User: What surface does this 89-residue minibinder cover on its target, a peptidylprolyl isomerase?

Target: MGVTKQVLTPGNGTDKPKSGDNVSMVYTGWLEESGKPDNKGKQFDSSVGRGDGTFPVKIGTGQVIKGWDEGILSADGGMTLGEKCTLTISGDYAYGQRGYPGLIPPNATLIFDVELKGINGKKA

Starting binder: MSEEIRELVRQGHELGARVVAAQDAGDEAEWKRLVRSVSLERLDAILDELEADFQRMMDEGVNDKEEFDDLRHGIIFFRFIYRLRLKLQ

Reply: It covers strands bearing target F44, D45 and F55, a helix bearing Y95, and loops carrying R50, Q63, Y100 and L103. Acidic side chains on binder helix 3 pair with target R50, while helix 4 lies against the two tyrosines and the leucine. All structures and changes in binding discussed here are computed, not measured.

User: Call the best design so far the incumbent. In the first step, how does the binder edit R42K fare against it?

Reply: About equally, by prediction. Binder R42, on helix 3, has no stable contact with the target, and the lysine variant cannot be placed reliably. The starting design stays.

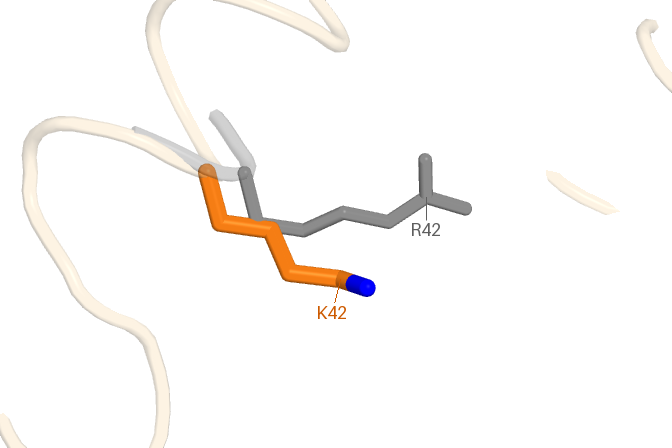
R42K is shown with the old side chain gray and the new one orange; target residues, blue in close-ups, are too distant to appear. In every panel, a dashed line is a polar contact in that particular model; the text counts only contacts that most of the models share.

User: Does F80W compromise recognition of the target?

Reply: No, predicted recognition is essentially unaffected. Binder F80, on helix 4, rests against target L103. The pose with tryptophan is uncertain, so what the larger ring does is unclear. The edit is not kept.

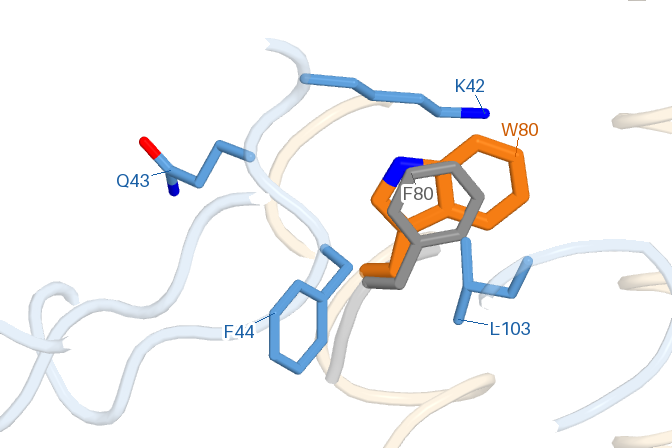
F80W is shown with target K42, Q43, F44 and L103.

User: What is the predicted binding consequence of M58H?

Reply: None. On helix 3, methionine touches target Q63, whereas histidine touches target K58, and binder V62 also leaves Q63. The exchange appears roughly even, and the incumbent stands.

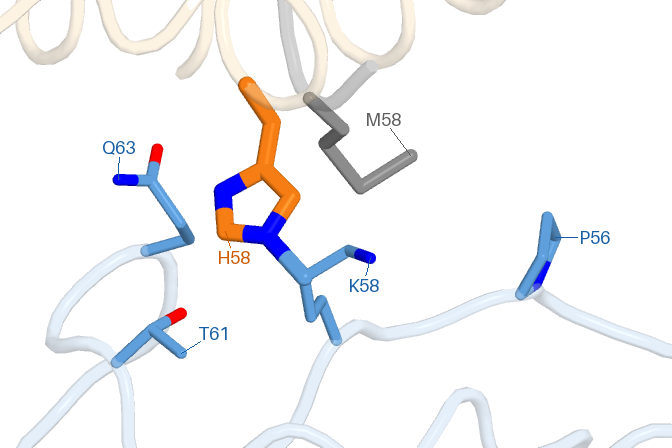
M58H is shown with target P56, K58, T61 and Q63.

User: Categorise F68R: affinity-enhancing, affinity-reducing or affinity-neutral.

Reply: Strongly affinity-enhancing in the prediction, so it becomes the incumbent. The helix 4 phenylalanine lies against target Q63, while arginine finds no lasting partner, so its own contacts do not explain the gain. Elsewhere, binder R72 meets target Y100 and binder H73 hydrogen-bonds to the backbone of target P101, though some other packing is lost. A polar side chain may simply suit this loop better.

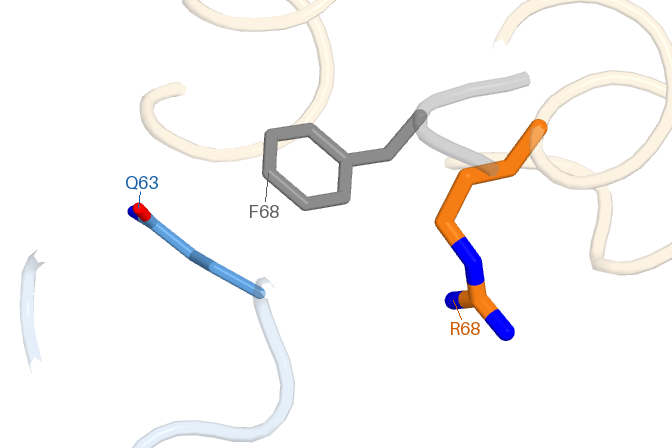
F68R is shown with target Q63.

User: Does E66W give the target a stronger partner than the incumbent?

Reply: No, a far weaker one is predicted. Binder E66, on helix 4, only grazes target R98. Tryptophan packs against that arginine, but binder H73 loses its hold on target P101. Removing a negative charge near R98 and disturbing the neighbouring contacts may both contribute. E66 stays.

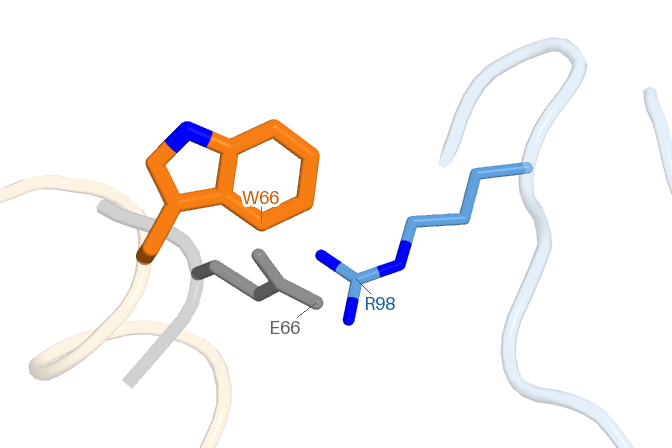
E66W is shown with target R98.

User: Is binding gained or reduced with H73I?

Reply: Gained, as modelled, and the edit is carried forward. The helix 4 histidine contacts target Y100 and P101, with a hydrogen bond to the latter's backbone. Isoleucine instead nestles among target Y95, Y100 and L103, a cluster that plausibly prefers a nonpolar partner. The pose also shifts, bringing binder F54 against target F55 and binder M58 against target V57.

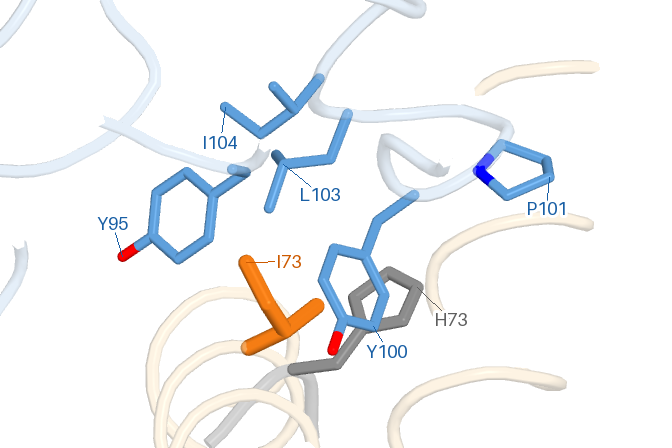
H73I is shown with target Y95, Y100, P101, L103 and I104.

User: How does Q55A fare compared with the incumbent?

Reply: It is predicted to fare worse and is dropped. Binder Q55, on helix 3, just brushes target P56, and alanine makes no consistent contact. So faint a contact hardly explains the loss.

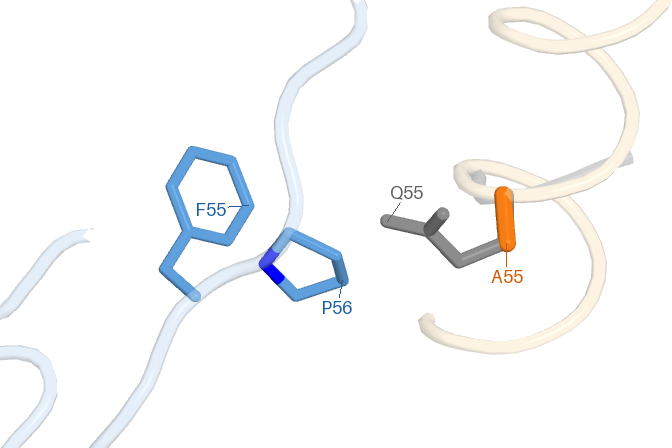
Q55A is shown with target F55 and P56.

User: Does D70A compromise recognition?

Reply: Yes, predicted recognition is severely compromised. Binder D70, on helix 4, forms a salt bridge with target R98 and hydrogen-bonds to target Y100 through both side chain and backbone. Alanine keeps only a glancing touch on Y100. The carboxylate seems to fasten this target loop, and it stays.

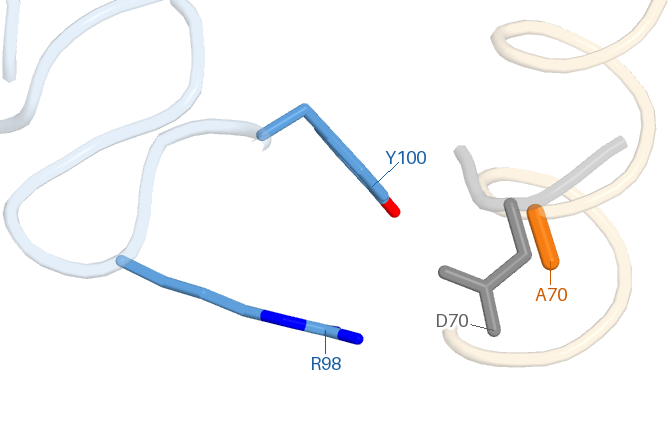
D70A is shown with target R98 and Y100.

User: Give the expected binding consequence of V20W/D44E.

Reply: None. On helix 1, valine touches target G102, while tryptophan also spreads over target K42, Q43, F44 and L103. On helix 3, the longer glutamate gives up aspartate's salt bridge to target R50. A gain and a loss might cancel, but this step cannot separate them. Neither edit is kept.

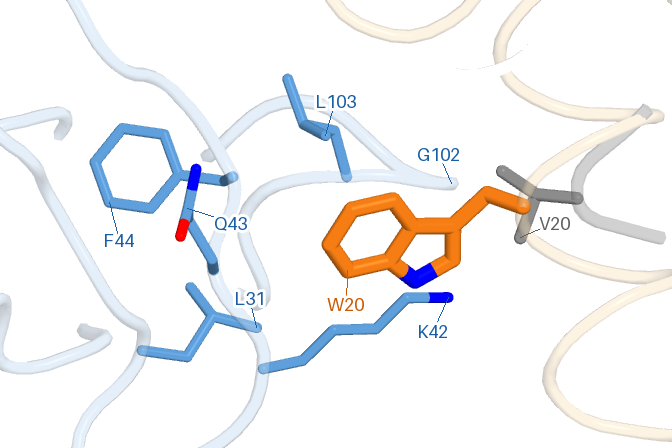
V20W is shown with target L31, K42, Q43, F44, G102 and L103.

User: Is Y82T affinity-enhancing, affinity-reducing or affinity-neutral?

Reply: Affinity-reducing, by prediction. Binder Y82, on helix 4, leans on target R50. Threonine loses that contact, and the salt bridge from binder D44 to R50 goes too. The ring may hold the arginine in place for its acidic partners. Y82 is retained.

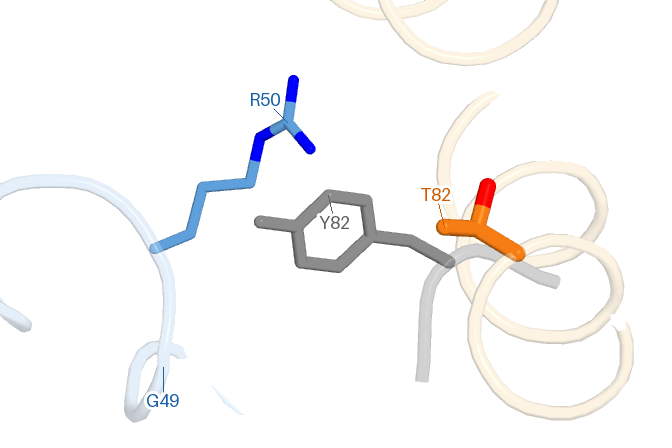
Y82T is shown with target G49 and R50.

User: Would D69E make a stronger partner for the target?

Reply: No, a much weaker one is expected. Binder D69, on helix 4, fits against target Y95 and Y100. Glutamate merely skims them, and binder D70 loses its hydrogen bonds to Y100. Since the charge is the same, the extra length is the likely problem. The incumbent stands.

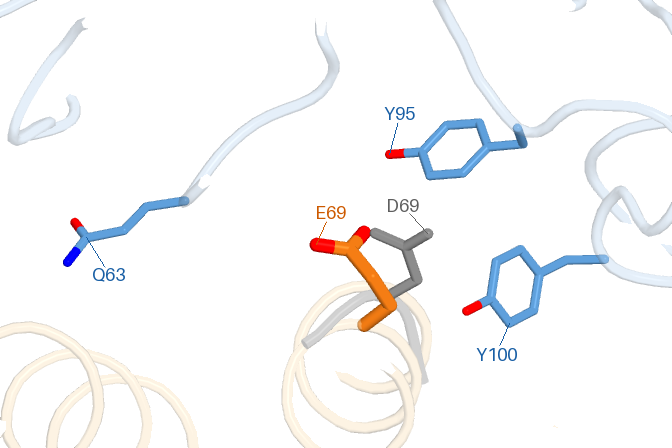
D69E is shown with target Q63, Y95 and Y100.

User: With F80I, is binding gained or reduced?

Reply: Gained in the prediction, making this the incumbent. By this step, binder F80 has no persistent target contact, whereas isoleucine lightly touches target F44 and L103. Binder D24 gains a salt bridge to target K42, while binder R72 loses one to target D45. The smaller, branched side chain may fit more easily, though the contacts give no clear explanation.

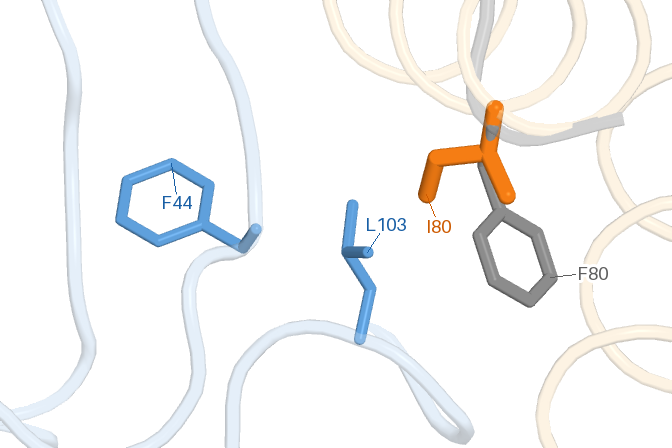
F80I is shown with target F44 and L103.

User: Briefly, how does A29E fare against the incumbent?

Reply: About equally, as computed. Neither alanine nor glutamate at this helix 2 position engages the target, which probably explains the indifference. The edit is left behind.

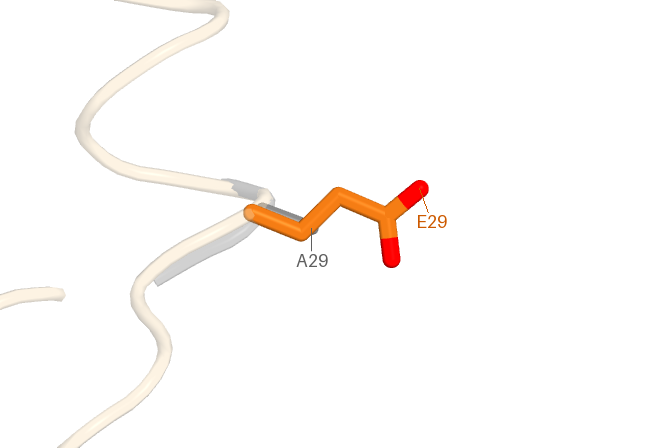
A29E is shown with no target residue near enough to draw.

User: Is recognition compromised by D69L?

Reply: Yes, modelled recognition suffers, so aspartate stays. Leucine keeps the contact with target Y95 but not Y100, and binder D70 loses its salt bridge to target R98. A bulkier, nonpolar side chain seems ill suited here despite the aromatic neighbours.

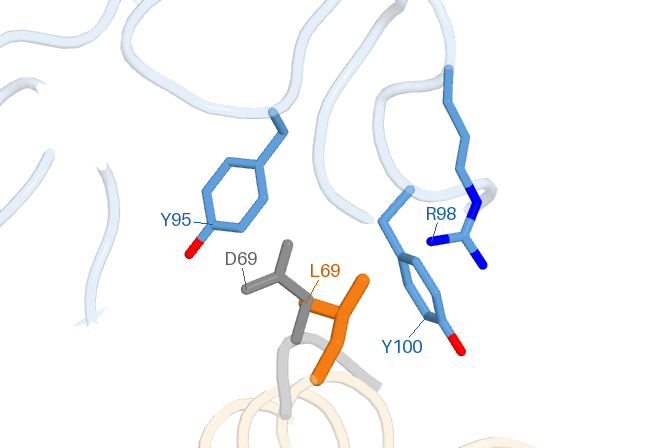
D69L is shown with target Y95, R98 and Y100.

User: What verdict describes the predicted effect of D69M/I73M on binding?

Reply: Decline. Binder M69 touches target Y100 but loses Y95, while binder M73 keeps both tyrosines but loses target L103. Either flexible methionine could fit less snugly than the residue it replaces, and this step cannot apportion the loss. Both are dropped.

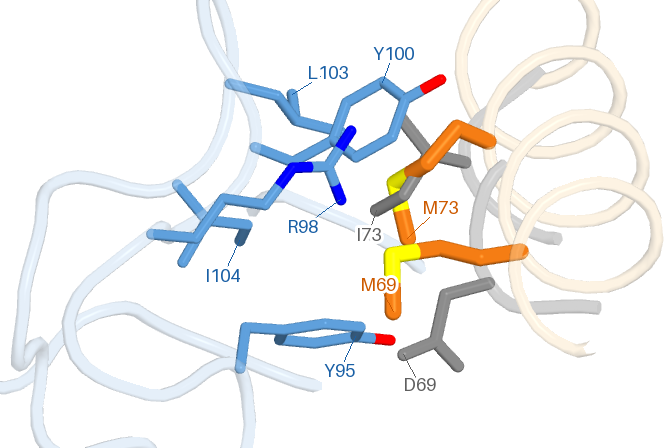
D69M/I73M is shown with target Y95, R98, Y100, L103 and I104.

User: Classify M57R/R72M: does it enhance affinity, reduce it or leave it alone?

Reply: It enhances predicted affinity, and both edits join the incumbent. Binder position 57, on helix 3, only grazes target Q63 before and after. On helix 4, M72 keeps arginine's packing against target F55 without its hydrogen bond to target Y27. An uncharged chain may be easier to bury beside those rings, but neither edit can be credited alone.

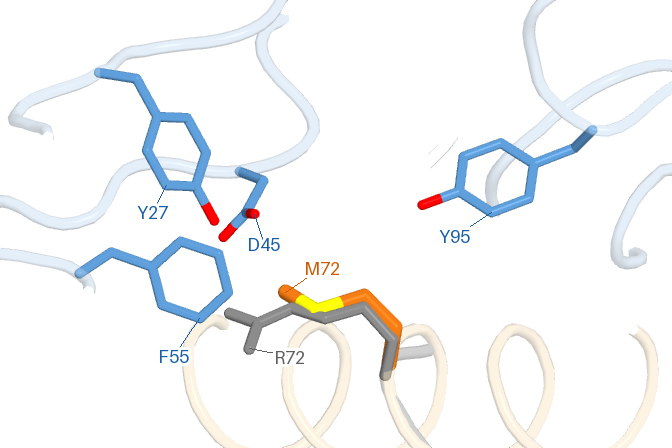
R72M is shown with target Y27, D45, F55 and Y95.

User: Does D69M on its own give the target a stronger partner?

Reply: No, the prediction is a weaker one. This time methionine holds target Y95 and loses Y100, and binder R68 lets go of target V64. Again, a longer side chain seems unable to sit against both tyrosines. The incumbent is unchanged.

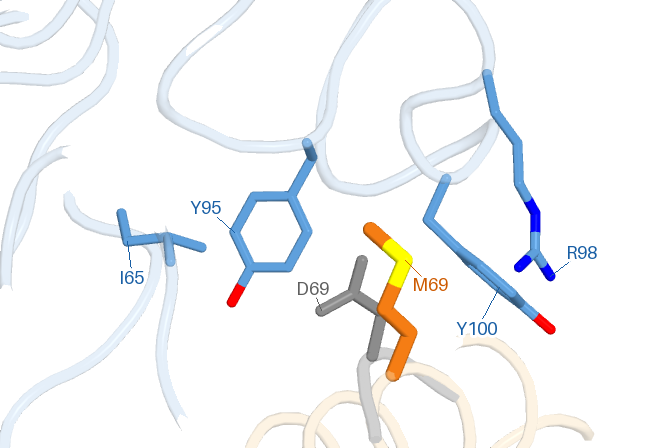
D69M is shown with target I65, Y95, R98 and Y100.

User: Is binding gained or reduced with D69N?

Reply: Neither; predicted binding is about the same, so D69 stays. Asparagine, close to aspartate in shape, still meets target Y95 and Y100. Binder D70 loses its backbone hydrogen bond to Y100 at no evident cost. This suggests that position 69 needs a short polar side chain more than a charge.

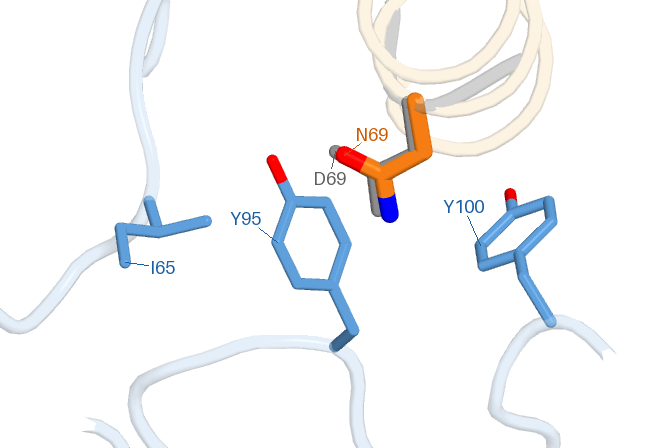
D69N is shown with target I65, Y95 and Y100.

User: Which design ranks best overall?

Reply: The one carrying M57R/F68R/R72M/H73I/F80I. It is predicted to bind far better than the start, and its interface is modelled with confidence.

Its sequence is: MSEEIRELVRQGHELGARVVAAQDAGDEAEWKRLVRSVSLERLDAILDELEADFQRRMDEGVNDKEERDDLMIGIIFFRIIYRLRLKLQ

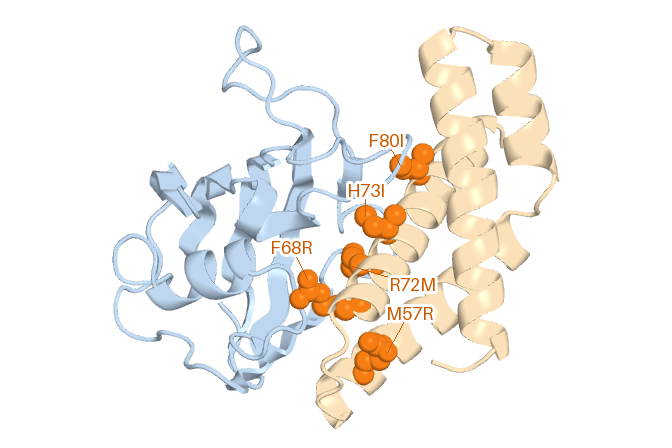
The final complex is shown with the target pale blue, the binder pale orange and the side chains that differ from the start as orange spheres.

User: What does this target want from a binder?

Reply: The predictions favor a nonpolar face on binder helix 4. Isoleucine at 73 sits among target Y95, Y100 and L103, with binder I76 and F77 also covering L103. Isoleucine is preferred to phenylalanine at 80. Binder M72 lies against target F55, though it is supported only together with binder R57.

Around that face, they favor polar anchors. Binder E66 and D70 pair with target R98, and D70 also hydrogen-bonds to target Y100. Position 69 suits aspartate or asparagine. Position 68 suits arginine, which in the final model hydrogen-bonds to the backbone of target G62 and V64. Target R50 is held by the acidic binder residues D44, D48 and E51, along with the ring of binder Y82.

The predictions argue against longer or nonpolar side chains at binder position 69, alanine at 55 or 70, tryptophan at 66 and threonine at 82. Bulk alone is a poor guide, since no variant with an added tryptophan improves predicted binding.